# Side-chain choices in a minibinder against a helical Bacteroidota protein

A helical surface that mixes hydrocarbon side chains with amides and charges poses a chemical problem: a binder must cover the greasy parts without stripping water from polar groups that get no partner in return. The target here, a nucleotide modification associated domain-containing protein from Bacteroidota, presented such a surface to a 66-residue minibinder. Every structure and binding effect described below was computed, not measured.

Target sequence: MKDYGSAWRILRLPSLTDQIFIKAQRIRGLQQNKEQKVDEGQQSEFIGVINYCIMALIQLENGVVEQPDLSLEDAIVLYDKKVAITKQLMMDKNHDYGEAWRDMRVSSLTDLILQKLLRVKQIEDNQGKTLVSEGIDANYQDMINYSVFALIHLNEE

Starting binder sequence: MTPKERRERDGARLRRRFLAGEVSNEEYLREAFRLLRAFREAPGADQRDARAIAKDLILFYVLHAR

A model of the two together, with the target as the first chain:
């Protein structure tokens, strides 16, 4: 985080969505190739999905800027605040998921992330409504949860 | 000490060591998942607590790793 500065503040939401999509497609590719290091590659990509989703939630709440608008210190504070808020919301959602995630395959969790990305793209393409009124934030939050569940599964063995 | 309290103590120790630079990124993740597995395998472990512990350890990593 400290090494990012505030350059990410210029990223528009479709750019962040594309980055998440690239990572999800890489995960799918790793799952199909049966390579010896599949779990380590998938772990890195799922962590990246979480990071970009958090950036997207920040950009949604604070807006996109044309020039970096925060010092490094202020960017870290903003990111830390969003992570804390997101963690609390995801803990509140634990009742909604129950124990079903234990039986979900990593490949199925990956497909759910891709499904959420399709929904996000549809919302982004809806020029006549705000992104917040369409509930785009819930989609990023769900992708974070699915990534956490996948990371747990990858490390059970 | 309850299994939950022990896990929270061990997690806090890991996070402190990571912030102090005593544990690499790879070492943090290995230890975090080892701690999570040990909690999940403990008798009487609550899976809601396991999910909360996992989110806490993973989001801490996302926040502080370079």
């Amino acid at each position: 985080m400290k090494d990012y500065g505030s350059a990410w503040r210029i990223l528009r939401l479709p750019s962040l969505t594309d980055q998440i999509f690239i990572k999800a497609q890489r995960i799918r590719g790793l799952q199909q190739n049966k390579e010896q290091k599949v779990d380590e590659g998938q772990q890195s990509e799922f962590i990246g999905v979480i990071n970009y989703c958090i950036m997207a939630l920040i950009q949604l709440e604070n807006g996109v800027v044309e020039q970096p608008d925060l010092s490094l210190e202020d960017a870290i504070v903003l990111y830390d605040k969003k992570v804390a808020i997101t963690k609390q919301l995801m803990m509140d959602k634990n009742h909604d998921y129950g124990e079903a995630w234990r039986d979900m395959r990593v490949s199925s969790l990956t497909d759910l992330i891709l499904q959420k990305l399709l929904r996000v793209k549809q919302i982004e393409d809806n020029q006549g409504k705000t992104l917040v009124s369409e509930g785009i934030d819930a989609n990023y939050q769900d992708m974070i949860n699915y990534s956490v569940f996948a990371l747990i599964h990858l490390n059970e063995e | 000490m309850t299994p939950k309290e022990r896990r929270e103590r061990d997690g806090a120790r890991l996070r402190r060591r990571f912030l102090a630079g005593e544990v690499s990124n790879e070492e943090y993740l290995r230890e975090a998942f080892r701690l999570l597995r040990a909690f999940r395998e403990a008798p009487g472990a609550d899976q809601r607590d396991a999910r909360a512990i996992a989110k806490d350890l993973i989001l801490f990593y996302v926040l502080h790793a370079r």

The binder met the target with its second and third helices. Each mutant was compared with the working design, the best so far, and its swaps were carried forward only where stated.

## The two contact helices

F33K+R51L was predicted to be harmful. Binder Phe33, on helix 2, had rested against target Leu151 and Asn155, and binder Arg51, on helix 3, against target Trp101 and Phe149. The mutant could not be placed reliably on the target, and neither swap could be blamed alone.

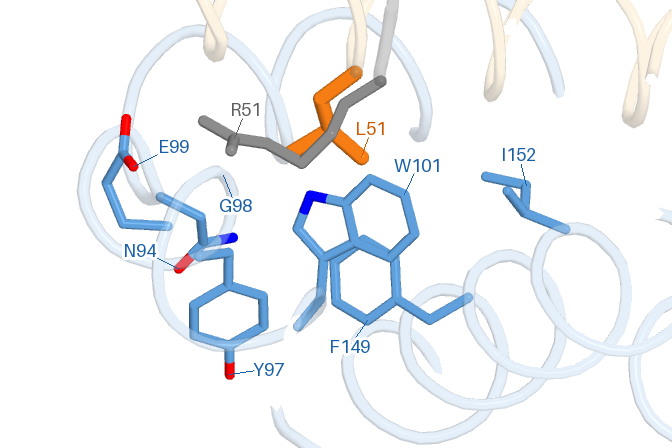
R51L is shown near target Trp101 and Phe149, with the old side chain gray, the new one orange and target residues blue. Here and below, any dashes link polar atoms that lie close in one sampled model; the text goes by what most predictions agree on, which may be fewer bonds.

K55T+D56Q, on helix 3, was predicted to be harmless but no improvement. Binder Lys55 had touched target Met90 and Val148 and hydrogen-bonded to Asn145 and the Met90 backbone, while binder Asp56 formed a salt bridge with target Lys87. The new contacts were uncertain, but this pair of charges appeared dispensable.

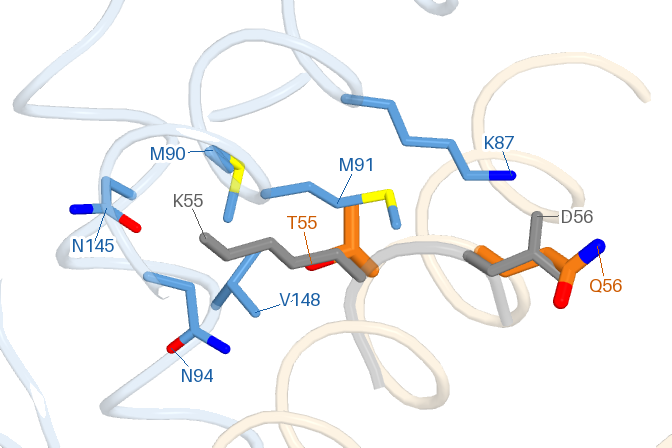
K55T+D56Q is shown with target Lys87, Met90, Asn145 and Val148.

The prediction for V62H was harmful. Binder Val62, late in helix 3, had leaned on target Ile50. No dependable pose emerged, though a larger, polar imidazole plausibly suited that aliphatic neighbor poorly.

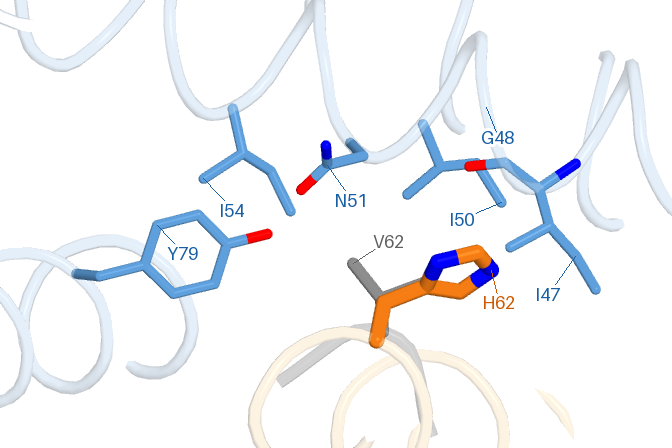
V62H is laid onto the earlier design's pose, beside target Ile50, Asn51 and Tyr79.

R37T was also predicted to do harm. From helix 2, binder Arg37 had hydrogen-bonded to the backbone of target Asn155. Threonine was probably too short to span that gap, although its placement was unresolved.

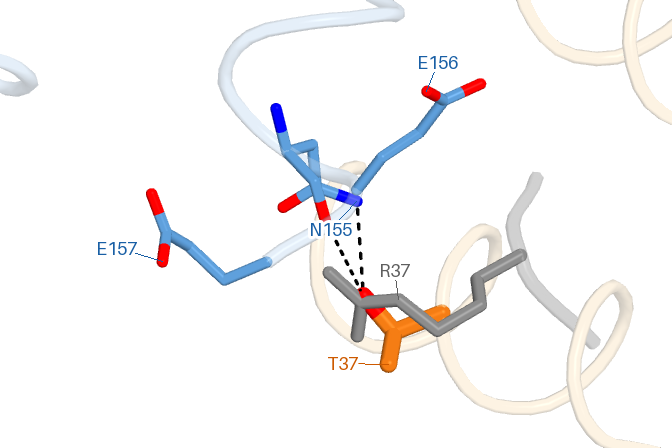
R37T appears beside target Asn155, Glu156 and Glu157.

K55L+D56A came out as harmless in the prediction, leaving the working design unchanged. Binder Leu55 lay against target Lys87 and Met90 without lysine's hydrogen bonds, and binder Ala56 only grazed its former salt-bridge partner. Elsewhere, binder Arg66 gained contact with target Met1, and binder Arg40 lost its packing against target Glu156. The gains may simply have balanced the losses.

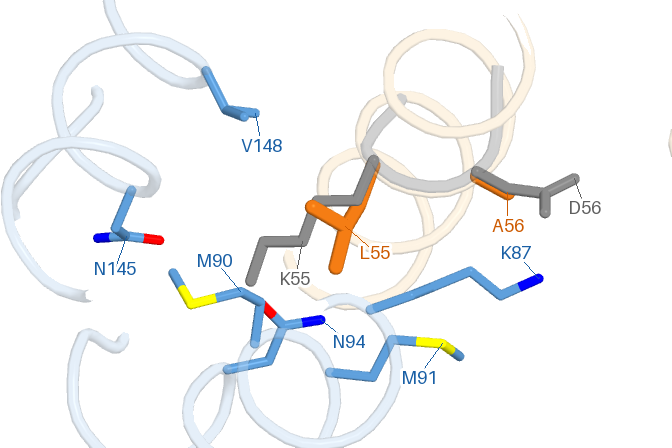
K55L+D56A is drawn with target Lys87, Met90 and Asn145.

## The nonpolar contacts

L59V was predicted to be harmful. Binder Leu59, on helix 3, had lain along target Lys87. The mutant's arrangement was uncertain, but valine's shorter reach and weaker preference for helices could both have contributed.

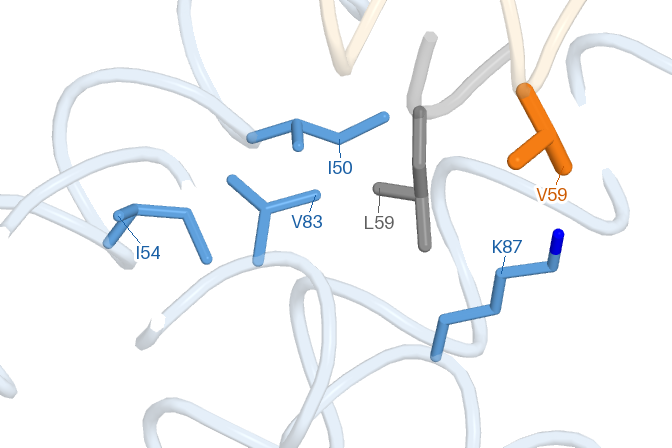
L59V is shown among target Ile50, Ile54, Val83 and Lys87.

Harm was likewise predicted for L29S. Binder Leu29, on helix 2, had covered target Ile47. A small, polar serine would presumably leave that hydrocarbon exposed, though no trustworthy structure confirmed it.

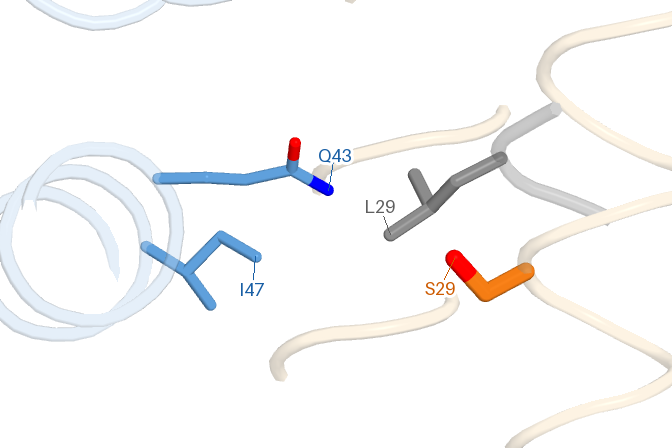
L29S appears near target Gln43 and Ile47.

V62T was computed to be a harmful swap. Threonine nearly matches the shape of the valine that met target Ile50, with a hydroxyl replacing one methyl. Its pose was unresolved, but together with histidine it suggested that binder position 62 tolerated polarity badly.

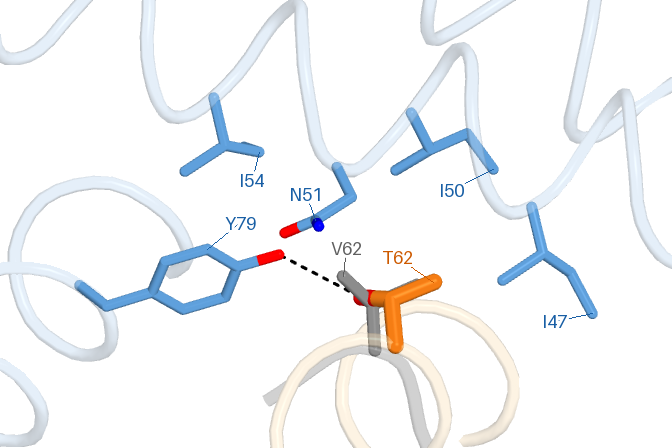
V62T is drawn with target Ile50, Asn51 and Tyr79.

For F33Y, the predicted effect was harmful. The swap added only a hydroxyl to the ring that had met target Leu151 and Asn155. That group may have lacked room or a partner, but the mutant gave no reliable geometry to check.

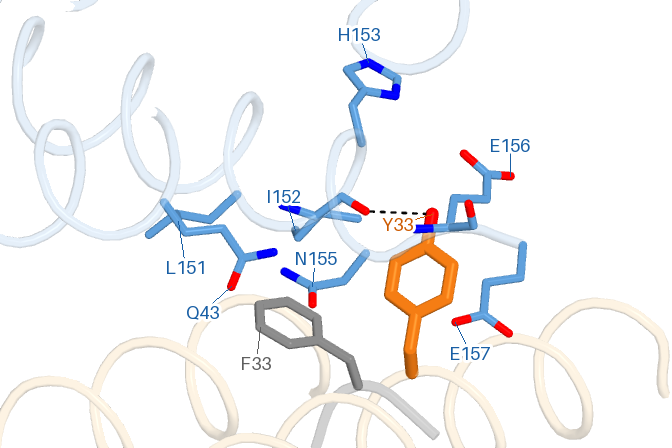
F33Y is shown beside target Leu151, Ile152 and Asn155.

Y61W, too, was predicted to be harmful. Binder Tyr61, on helix 3, had sat against target Ile47. The broader indole could not be located with confidence, so crowding remained only a possible cause.

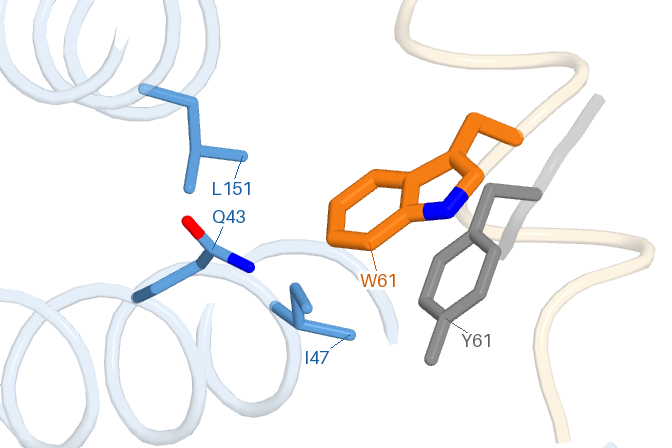
Y61W appears with target Gln43, Ile47 and Leu151.

## The middle of helix 3 and the acidic rim

K55F was predicted to be very helpful, and this mutant became the working design. Binder Phe55 gave up lysine's hydrogen bonds and settled against target Val83, Thr86, Lys87 and Met90. Binder Ala52 also reached target Met91, and binder Leu59 reached target Ile50 and Ile54. Threonine's methyl and lysine's methylenes make this patch of the target greasier than its residue names imply, and a broad, rigid ring probably covered it better than lysine, threonine or leucine had.

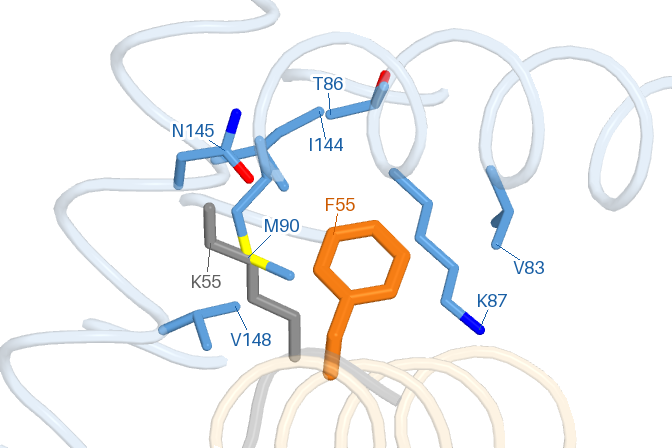
K55F is shown among target Val83, Thr86, Lys87 and Met90.

L36I+V62M was predicted to be severely harmful. On helix 2, binder Ile36 kept leucine's contact with target Ile152. Binder Val62 had by now been touching target Ile50, Asn51 and Tyr79, with a backbone hydrogen bond to Met1, whereas methionine met only target Ile47 and Ile50. Binder Phe55 lost target Val83 and Thr86, and binder Arg37 lost its hydrogen bond. Despite new contacts from binder Arg40 and Arg51, the pair seemed to unseat the helices.

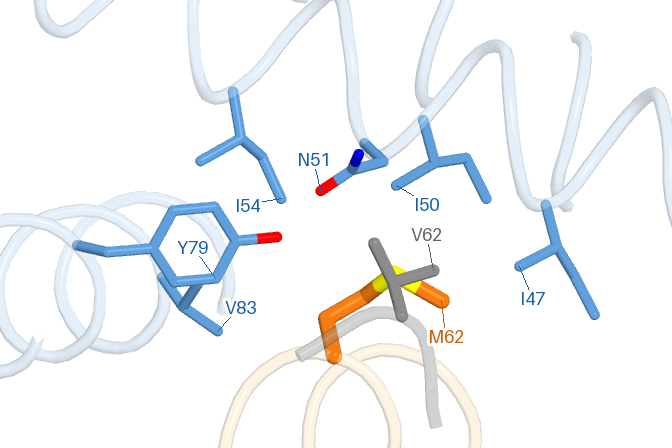
V62M is drawn with target Ile47, Ile50, Asn51 and Tyr79.

E41R was predicted to be helpful and joined K55F in the working design. Binder Glu41, on helix 2, had no steady target contact, and arginine only brushed target Glu157, so contacts explained little. Replacing a negative charge with a positive one near target Glu156 and Glu157 may have improved longer-range attraction.

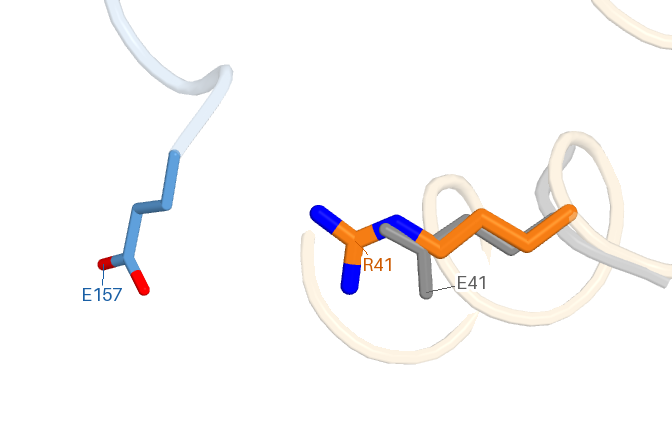
E41R is shown near target Glu157.

## The surface around target Met90 and Val148

F55W+V62M was very harmful by prediction. Binder Trp55 added target Ile144 and Val148 but lost Val83, while binder Met62 added target Ile47 but lost the backbone bond to Met1. Binder Leu59 also parted from target Ile50, Ile54 and Tyr79. Two enlarged side chains may have propped helix 3 away from the surface between them.

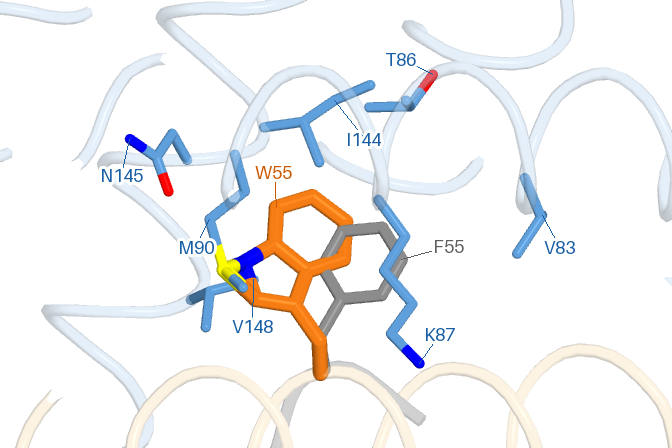
F55W appears with target Val83, Met90, Ile144 and Val148.

Great harm was predicted for A54L. Binder Ala54 had touched target Ile152, and leucine reached Val148 and Leu151 as well. However, binder Leu36, Ile58 and Leu59 lost their respective contacts with target Ile152, Val148 and Ile54. The larger side chain apparently gained its packing by displacing its neighbors.

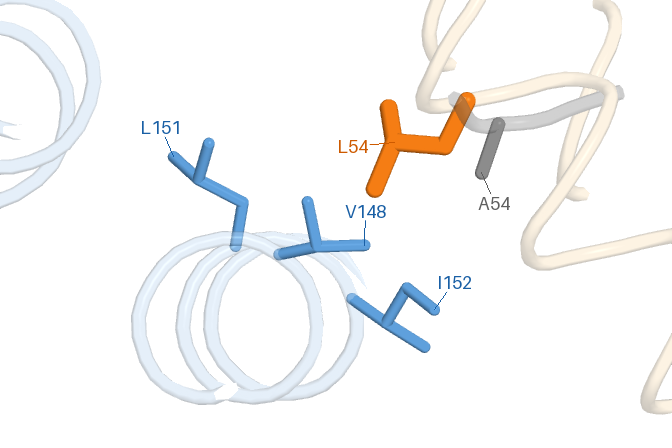
A54L is shown against target Val148, Leu151 and Ile152.

F33T+R51F was predicted to be strongly harmful. Binder Thr33 kept target Asn155 but traded Leu151 for Glu156. Binder Phe51 gained target Asn145 but lost arginine's contact with Trp101 and its hydrogen bond to Asn94, while binder Phe55 slipped off target Met90. Losing the ring at binder position 33 was a plausible cost, though the two swaps were not separated.

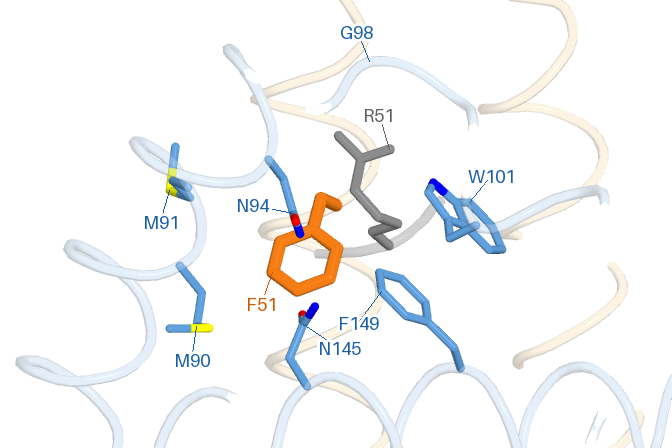
R51F is drawn among target Met90, Asn94, Trp101 and Phe149.

F55W alone was predicted to be harmful. Binder Trp55 spread onto target Met91, Ile144, Asn145 and Val148 but again left Val83, suggesting that fit mattered more than area. The penalty was smaller than for F55W+V62M on the same working design, which implied that methionine had added harm in that pair.

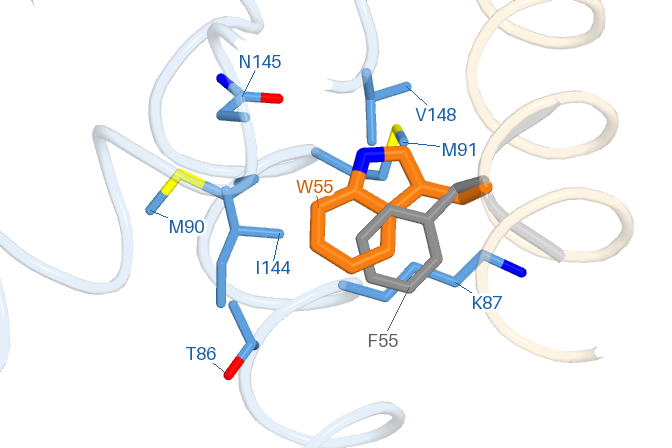
F55W is shown with target Thr86, Met90, Met91 and Ile144.

R51P+L59M was predicted to be helpful, and both swaps were kept. Binder Pro51 retained target Met90 and Trp101 while giving up Asn94 and Phe149. Binder Met59 preserved leucine's contacts with target Ile50, Ile54 and Val83 and its backbone hydrogen bond to Tyr79. Binder Leu29 and Phe55 gained target Ile47 and Val148, respectively, and the backbone of binder Gln47 bonded to target Arg102. Proline may have adjusted the early part of helix 3, or flexible methionine may have eased its seating, but neither was tested alone.

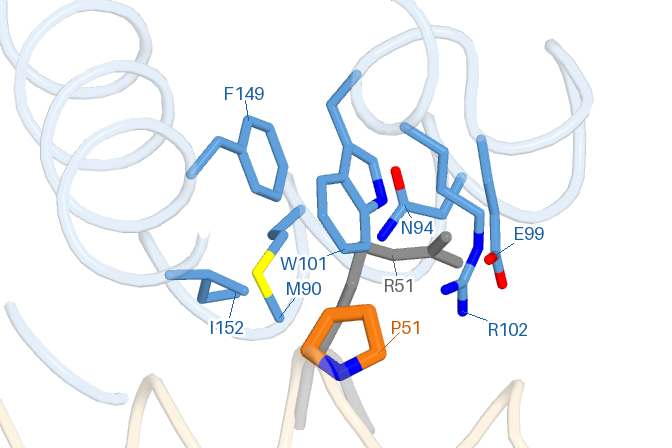
R51P appears beside target Met90, Trp101 and Arg102.

## The interface as a whole

The best design overall carried E41R+R51P+K55F+L59M. It was predicted to bind far better than the start, through a confidently modelled interface.

Final binder sequence: MTPKERRERDGARLRRRFLAGEVSNEEYLREAFRLLRAFRRAPGADQRDAPAIAFDLIMFYVLHAR

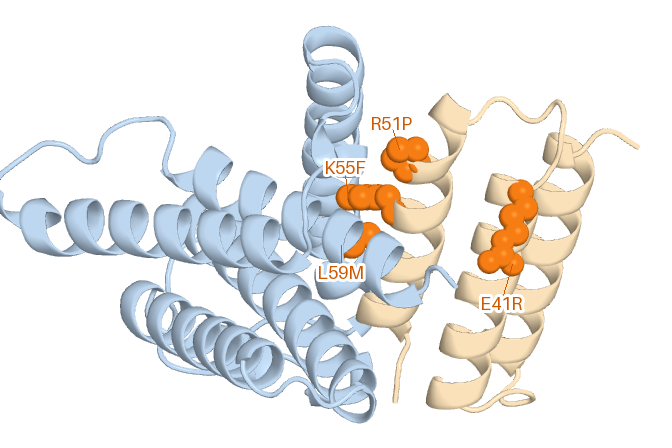
The final complex is shown with the target pale blue, the binder pale orange and the side chains that differ from the start as orange spheres.

The predictions favored a closely fitted hydrophobic face on binder helix 3: phenylalanine at 55 against target Val83 and Met90, a small alanine at 54 against target Ile152, and a long nonpolar side chain at 59 with valine at 62 around target Ile50. Proline at binder position 51 was favored in partnership with Met59, and Tyr61 was preferred to tryptophan. On binder helix 2, they favored Leu29 over target Ile47, Phe33 against target Leu151, a long hydrogen-bond donor at 37, and arginine at 41 near the target's acidic end.

They disfavored polar groups at binder positions 29, 33 and 62, shorter side chains at 37 and 59, and extra bulk at 54, 61 and 62 or beyond phenylalanine at 55.